A phenylalanine on a helix of bacterial acyl carrier protein is the most distinctive residue of the site considered here, a nonpolar patch bordered by glutamates. The binder directed at it is an antibody Fv.

The target sequence is: MKETKQLLKDLKNLISKETGVSREEIALNSHFEEDLNIDTFEFANLMISVEEVFNVEINPEDIEKIKTVQNLLHFLEDNL

The starting design is: VH: EVKLQESGPSLVKPSQTLSLTCSVTGDFRGLFFWSWIRQFPGNRLEYMGFVFDEGKQYYNPSLKSRISITRDTSKNQYYLDLNSVTTEDTAVYYCANFFLDYWGQGTTVTVSS VL: DIELTQSPATLSVTPGNSVSISCRASQSLLHNDGQDRLFWYQQKSHESPRLLIKYADELLSGIPSRFSGSGSGTDFTLSINSVETEDLAVYFCQQTLHSDFTFGGGTKLEIK

Predicted starting complex, target first:
């Protein structure tokens, strides 16, 4: 959908800005740790930036489910 | 407002395990990541580690074999266990959030034989 | 392992004068996102540390404007313009580039 495409674009921009990973390396099935080499510290920083930028609350239970870019996109779709 | 309070023994004997609790009260909004930091006599600060959730944590390599940080979400409590302590582990122990902008008041632990 | 060296260890000042505290890192703290991973804390006697400045120069909301941070790479400075008696404290720098989050040894500010 148009909202989903824009949301994904915005999410890729944020990931790239916060971690330095190029937007072109970021795919929906990309695993933050295994594919993008985002370590635990960088991931924590990214999640807090996601809360701020998208004005959402991410709970501890949500964090456990967020392993890939698609997982995070799905979370955002459900909570916006 | 989020409030943090450390609790546990003030005196521990060498070779024992130091166990501390961080109790968190107040309005929990957004991510709830908690760290442990300690301050030695003479003011030196050492970041000990943090926990995301039960499966995701970071431990300072200098402590990795001895440290465990865990949580109980139902009680809003976080725990520090430090194994095989020596007198060099005498310090003030703080819990704080991940970005270290909210700190507890600290609890003094003395390791003495 | 990133070492942070603060100087001076102790500083004594009359209220109204200005001071600078130095923090030198053993390697660059500049992250590839363009921000230096250097933080400053204030710790008053019998209190926990209080965060003053993020990313070398970003003053936190609620911190008096007489505090400022500067520097980049390996050399950083905390400045206090027109020191007040309540600024009596130990000041620490901290790096967050590497996950061990090393702190500097602290600088004690004494008020005459």
């Amino acid at each position: 959908m148009k909202e989903t495409k824009q949301l994904l674009k915005d999410l890729k921009n944020l990931i790239s800005k916060e971690t330095g990973v190029s937007r072109e390396e970021i795919a929906l099935n990309s695993h933050f740790e295994e594919d993008l080499n985002i370590d635990t510290f960088e991931f924590a920083n990214l999640m807090i930036s996601v809360e701020e930028v998208f004005n959402v609350e991410i709970n501890p239970e949500d964090i456990e489910k967020i392993k890939t870019v698609q997982n995070l996109l799905h979370f955002l779709e459900d909570n916006l | 407002e989020v409030k943090l309070q450390e609790s546990g023994p003030s005196l521990v004997k060498p070779s024992q395990t130091l166990s501390l609790t961080c109790s968190v009260t107040g309005d929990f909004r957004g991510l709830f990541f908690w760290s442990w930091i300690r301050q030695f006599p003479g003011n030196r600060l050492e970041y000990m580690g943090f926990v995301f959730d039960e499966g995701k944590q970071y431990y300072n390599p200098s402590l990795k074999s001895r440290i465990s940080i865990t949580r109980d979400t139902s009680k809003n409590q976080y725990y520090l266990d430090l194994n095989s302590v020596t007198t060099e582990d005498t310090a003030v122990y703080y819990c704080a959030n991940f970005f270290l902008d909210y700190w507890g008041q600290g609890t003094t632990v003395t390791v003495s034989s | 392992d990133i070492e942070l060296t603060q100087s001076p260890a102790t500083l004594s000042v009359t209220p109204g004068n200005s001071v600078s505290i130095s923090c030198r890192a053993s390697q660059s703290l500049l992250h590839n996102d363009g921000q230096d991973r250097l933080f400053w804390y204030q710790q008053k006697s019998h209190e926990s540390p209080r965060l003053l400045i993020k990313y070398a120069d970003e003053l936190l909301s609620g911190i008096p404007s007489r505090f400022s941070g500067s520097g980049s790479g390996t050399d950083f400075t905390l400045s206090i313009n027109s020191v007040e008696t309540e600024d009596l404290a130990v000041y620490f720098c901290q790096q967050t580039l590497h996950s061990d989050f090393t702190f500097g040894g602290g600088t004690k500010l004494e008020i005459k």

All structures are computed, and the effect of each change is inferred from a predicted interface, not measured. Numbering is sequential along each chain; binder residues are marked VH or VL, and unmarked residues belong to the target.

At the start, that phenylalanine, Phe41, lies against VH Phe98 and VL Phe101, while VH Leu31, VH Phe33 and VH Phe52 converge on Ile63. This design is the initial reference. Each variant is built on the current reference and replaces it only if predicted to bind better.

The first variant combines VH Gly30Ser with VH Phe33Gly, both in CDR-H1, and is predicted to diminish binding. In the reference, VH Gly30 grazes Glu51, Glu57 and Ile58, and VH Phe33 rests on Ala44 and Ile63. The variant cannot be placed reliably on the target. Stripping a whole side chain from a nonpolar contact is a plausible cause, although the serine may contribute.

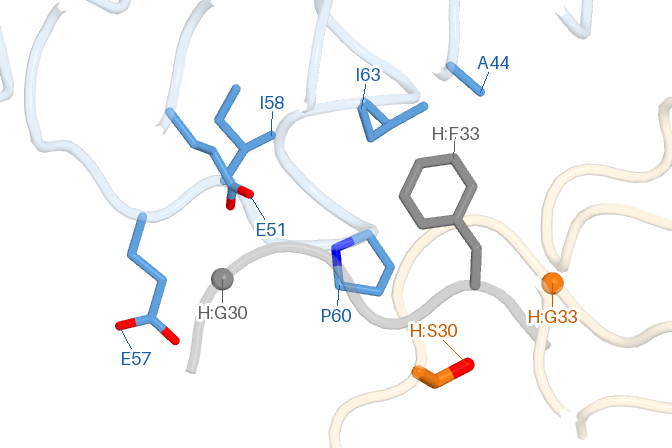
VH Phe33Gly and VH Gly30Ser near Ala44, Glu51, Ile58 and Ile63, with old side chains gray, new ones orange and target residues blue. These views use one predicted model apiece and draw its polar contacts as dashes; some don't hold up in repeat predictions, and the text doesn't count them.

Together, VH Arg29Asn, VH Phe33Leu, VH Phe52Pro and VL Thr96Lys make a poorer predicted binder, with no dependable binding geometry. VH Arg29 and VL Thr96 only brush Glu57 and Phe41, respectively, whereas VH Phe52 in CDR-H2 covers Thr40, Phe43 and Ile63. Proline removes that aromatic cover and constrains the backbone, making it a likely but unproven culprit.

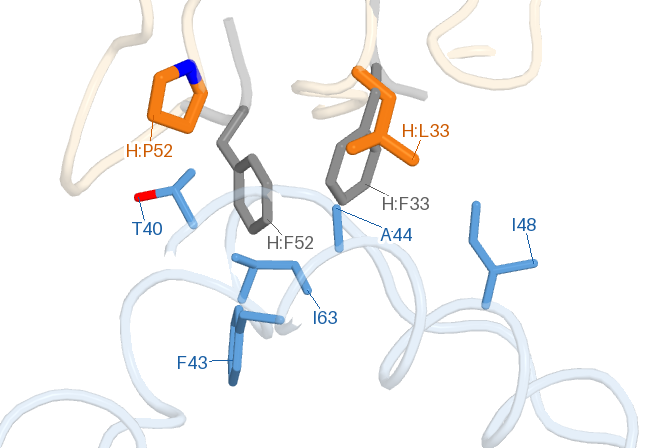
VH Phe33Leu and VH Phe52Pro, laid onto the reference pose beside Thr40, Phe43, Ala44 and Ile63.

With VH Asp53Ala and VL Asn32Leu, the modelled interaction gets stronger. The CDR-H2 aspartate sits near the like charge of Glu64, while the alanine packs against Ile63, probably trading repulsion for nonpolar contact. In CDR-L1, the leucine keeps the asparagine's light touch on Thr19 and Gly20 and extends it to Lys17. Elsewhere, VH Lys56 is no longer close to Lys67, though VH Glu54 now approaches Glu64. Both changes enter the reference.

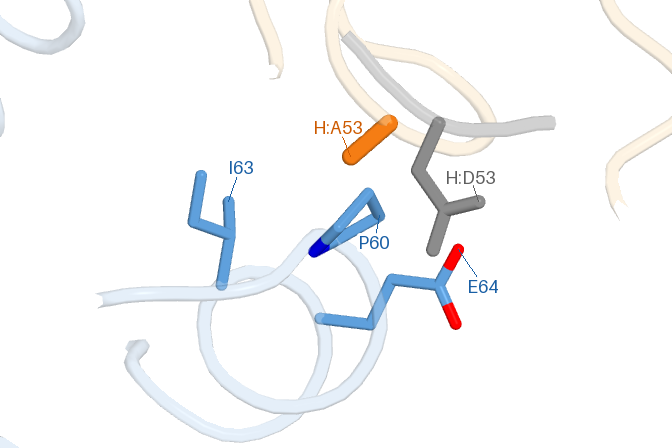
VH Asp53Ala with Pro60, Ile63 and Glu64 of the target.

Pairing VL Leu60Val with VL Ser99Ala leaves predicted binding about the same, and neither is kept. VL position 60, in CDR-L2, has no lasting target contact with either side chain. In CDR-L3, alanine meets Phe41 as serine does, suggesting that the hydroxyl is dispensable.

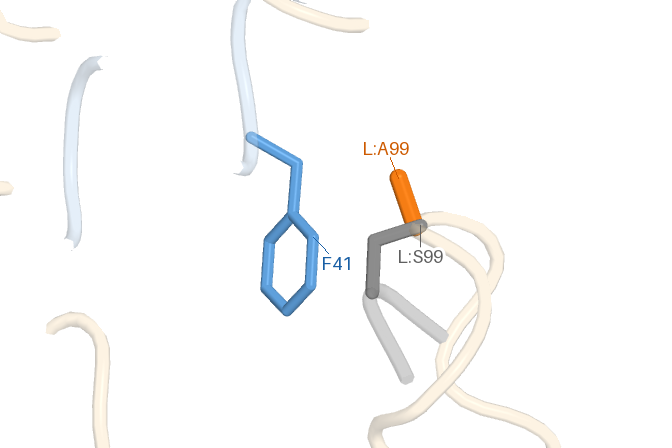
VL Ser99Ala beside the target's Phe41.

The combination of VH Lys56Leu and VL Ser99Leu is expected to hurt. Leucine cannot make the salt bridge that VH Lys56, in CDR-H2, forms with Glu33 in the reference, and it is much bulkier than the serine against Phe41. Lost charge pairing or crowding could be responsible, but the modelled complex is too uncertain to distinguish them.

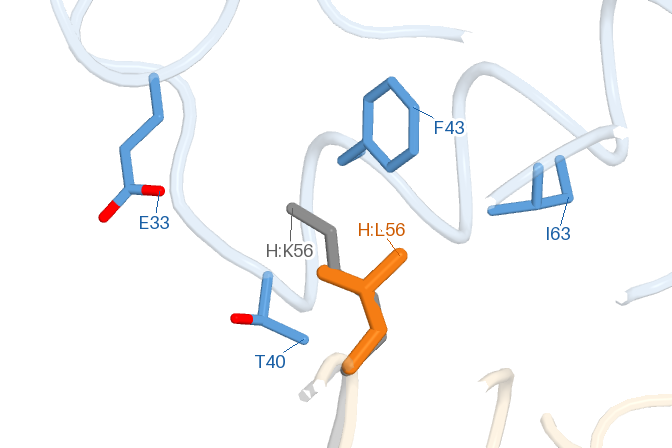
VH Lys56Leu with Glu33, Thr40, Phe43 and Ile63.

VL Ser99Arg and VL Phe101Tyr are together predicted to impair binding severely. Both original CDR-L3 residues lie against Phe41, and no clear placement emerges once they are replaced. A long, charged side chain and an added hydroxyl may be hard to accommodate around the target's nonpolar ring.

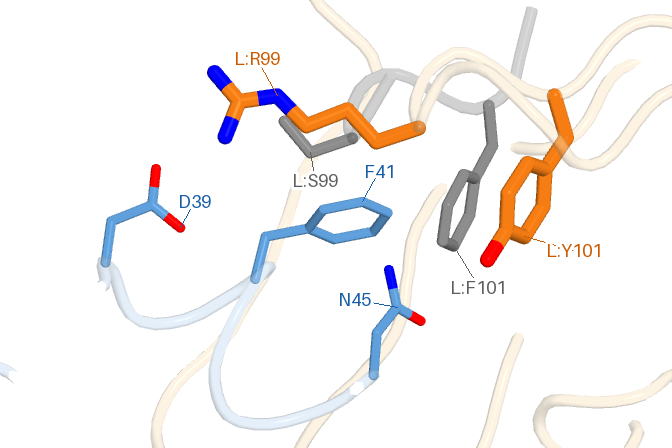
VL Ser99Arg and VL Phe101Tyr near Asp39, Phe41 and Asn45.

When VL Ser99Arg is instead combined with VH Lys56Asn, the modelled interaction gets weaker. The new contacts cannot be read reliably, but the variant again removes the positive partner of Glu33 while adding bulk beside Phe41. These two explanations remain entangled, and the reference stands.

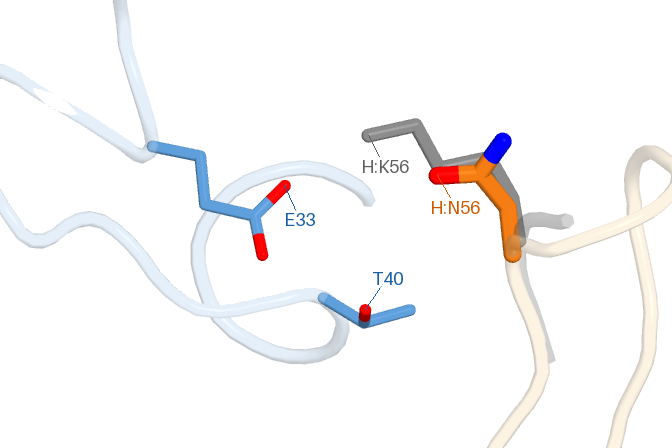
VH Lys56Asn, superimposed on the reference pose near Glu33 and Thr40.

A variant carrying VH Phe98Leu and VL Leu32Glu is a far poorer predicted binder, and its position on the target is unresolved. In the reference, VH Phe98 of CDR-H3 leans on Ile48, and VL Leu32 skims Lys17, Thr19 and Gly20. The smaller VH side chain may cover the helix less well, while the new glutamate may be repelled by nearby Glu18.

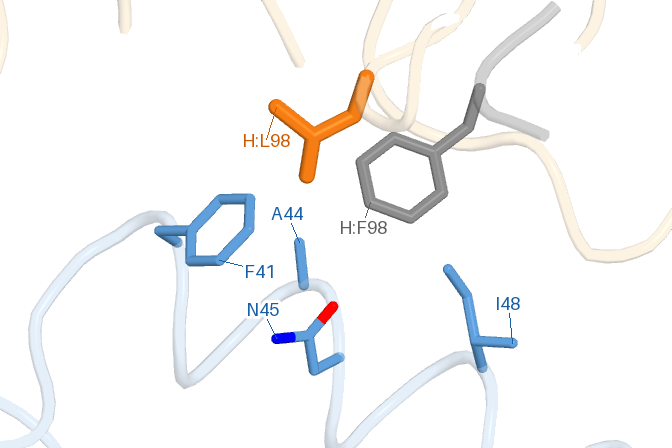
VH Phe98Leu among Phe41, Ala44, Asn45 and Ile48.

Introducing VH Phe33Leu with VH Phe99Trp makes little difference to predicted binding, so the reference is retained. The leucine preserves packing on Ala44 and Ile48, the CDR-H3 tryptophan stays on Ile48, and VH Glu54 is no longer near Glu64. VH position 33 thus appears to accept an aliphatic side chain, which hints that the earlier variant containing this leucine suffers from its other changes.

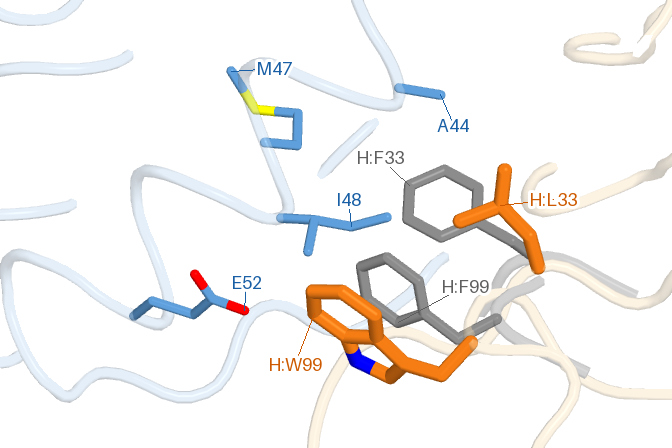
VH Phe33Leu and VH Phe99Trp with Ala44, Met47, Ile48 and Glu52.

VH Gly30Ala with VL Leu97Pro is expected neither to help nor to hurt, and is not carried forward. Both positions give up marginal contacts, the former with Glu51, Ile58 and Asn59, the latter with Phe41. VL Leu32 settles onto Gly20 and VL Asp33 is no longer close to Glu18, but VL Ser99 loses its packing on Phe41. These gains and losses may cancel.

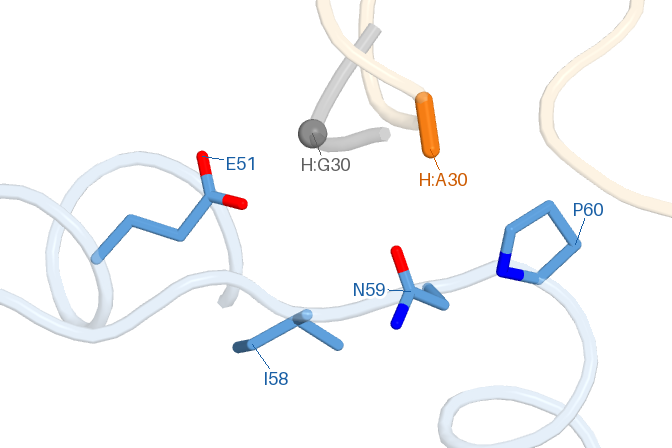
VH Gly30Ala near Glu51, Ile58, Asn59 and Pro60.

The changes VH Arg29Thr and VL Ser99Val are predicted to diminish binding, and yield no trustworthy model of the complex. The arginine only just reaches Glu57, though its charge may suit this acidic surface. Branched valine may crowd Phe41, an interpretation consistent with the leucine, arginine and alanine variants at VL position 99, although none of them isolates it.

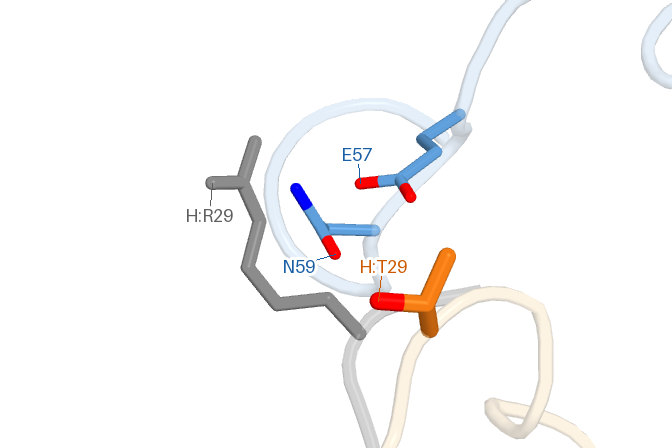
VH Arg29Thr, overlaid on the reference pose beside Glu57 and Asn59.

Combining VH Phe99Ser with VL His98Gln is predicted to boost binding, and this variant becomes the reference. The local contacts do not explain why: serine retains only a trace of the phenylalanine's contact with Ile48, and glutamine, like histidine, hardly reaches Phe41. The benefit may come from a wider adjustment, in which VH Phe33 regains Ile63 and VL His31 forms a hydrogen bond to the Glu18 backbone, even as VH Phe52 loses its packing on Ala44 and VH Ala53 on Ile63.

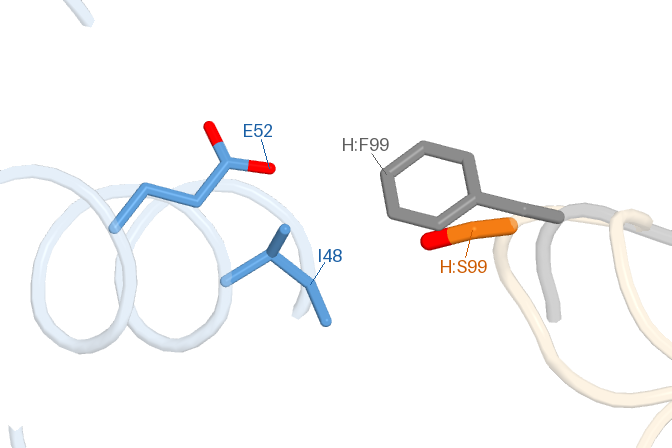
VH Phe99Ser with the target's Ile48 and Glu52.

VH Glu54Asn, VL Thr96Ser, VL Ser99Ala and VL Phe101Met jointly give a better predicted binder, and all are kept. The CDR-H2 glutamate makes a backbone hydrogen bond to Glu64; the asparagine instead lies against Ile63, with no negative charge to oppose that acidic neighbour. VL Ala99 and VL Met101 maintain the packing on Phe41, while VL position 96 remains peripheral. In CDR-H1, VH Leu31 loses its contact with Met47 and its backbone hydrogen bonds to Glu51 and Ile58, as VH Phe32 takes up Met47 and Ile63. VH Phe52 also recovers Ala44. No single change can be credited.

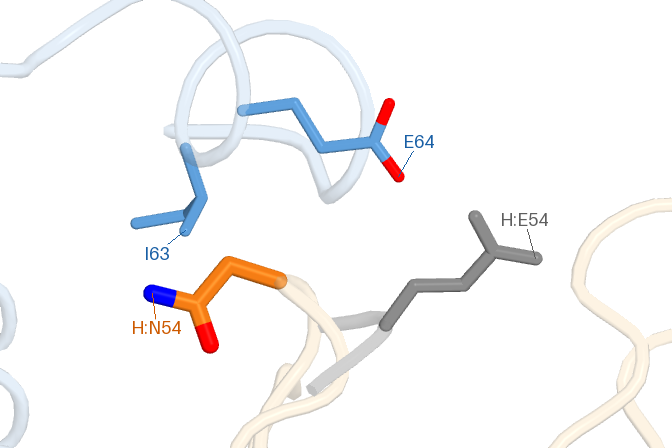
VH Glu54Asn beside Ile63 and Glu64.

On its own, VL Asp33Asn is predicted to improve binding and joins the reference. The CDR-L1 aspartate rests on Lys17 but holds its charge close to Glu18. Asparagine keeps the Lys17 contact and both packs against Glu18 and hydrogen-bonds to it, and VL Leu32 closes onto Glu18 too. Because the two side chains are nearly the same size, the gain probably comes from replacing a repelling carboxylate with a hydrogen-bond donor.

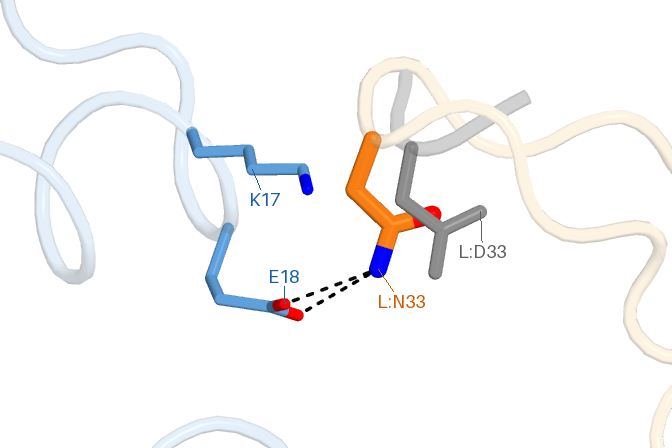
VL Asp33Asn with Lys17 and Glu18.

With VH Tyr58Ser and VL Leu60Val, the modelled interaction is essentially unchanged, and the reference stays. Neither position, in CDR-H2 and CDR-L2 respectively, engages the target consistently before or after, which probably accounts for the indifference.

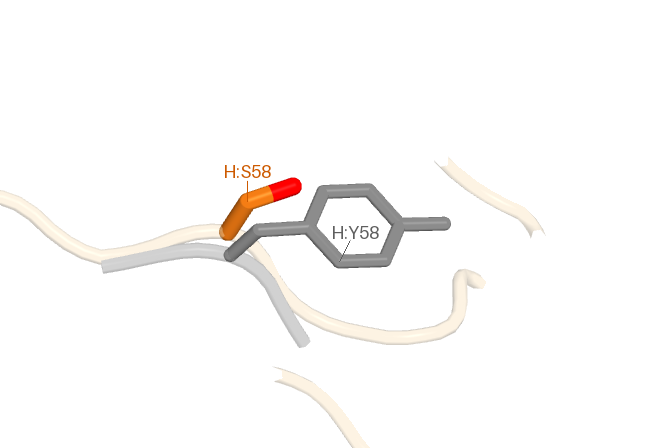
VH Tyr58Ser, with no target residue near enough to be drawn.

The best design overall carries VH Asp53Ala, VH Glu54Asn and VH Phe99Ser, along with VL Asn32Leu, VL Asp33Asn, VL Thr96Ser, VL His98Gln, VL Ser99Ala and VL Phe101Met. It is a far better predicted binder than the start, although its interface is modelled with only moderate confidence.

Its sequence is: VH: EVKLQESGPSLVKPSQTLSLTCSVTGDFRGLFFWSWIRQFPGNRLEYMGFVFANGKQYYNPSLKSRISITRDTSKNQYYLDLNSVTTEDTAVYYCANFSLDYWGQGTTVTVSS VL: DIELTQSPATLSVTPGNSVSISCRASQSLLHLNGQDRLFWYQQKSHESPRLLIKYADELLSGIPSRFSGSGSGTDFTLSINSVETEDLAVYFCQQSLQADMTFGGGTKLEIK

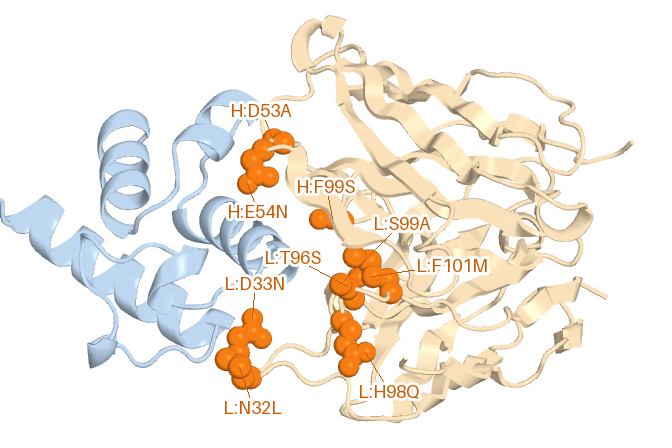
The whole final complex, with the target pale blue, the binder pale orange and side chains that differ from the start as orange spheres.

For this target, the predictions favor nonpolar cover over the centre of the site. VH Phe32, VH Phe33, VH Phe50, VH Phe52 and VH Phe98 span the helix from Thr40 to Ile48 and reach Ile58 and Ile63, with the small VH Ala53 against Pro60 and Ile63. Leucine appears acceptable at VH position 33, and VH position 99 need not be aromatic. Around Phe41, the favored arrangement has a small residue at VL position 99 and methionine or phenylalanine at VL position 101.

At the acidic rim, the predictions favor neutral or positive partners. VH Lys56 pairs with Glu33, framework VH Arg71 with Glu64 and VL Arg37 with Glu18, which also receives hydrogen bonds from VL His31 and VL Asn33 and packing from VL Leu32. They disfavor carboxylates facing these glutamates, most clearly at VL position 33. On the less certain evidence of combined changes, they also disfavor bulk at VL position 99, glycine at VH position 33, and the loss of VH Phe52, VH Lys56 or VH Phe98.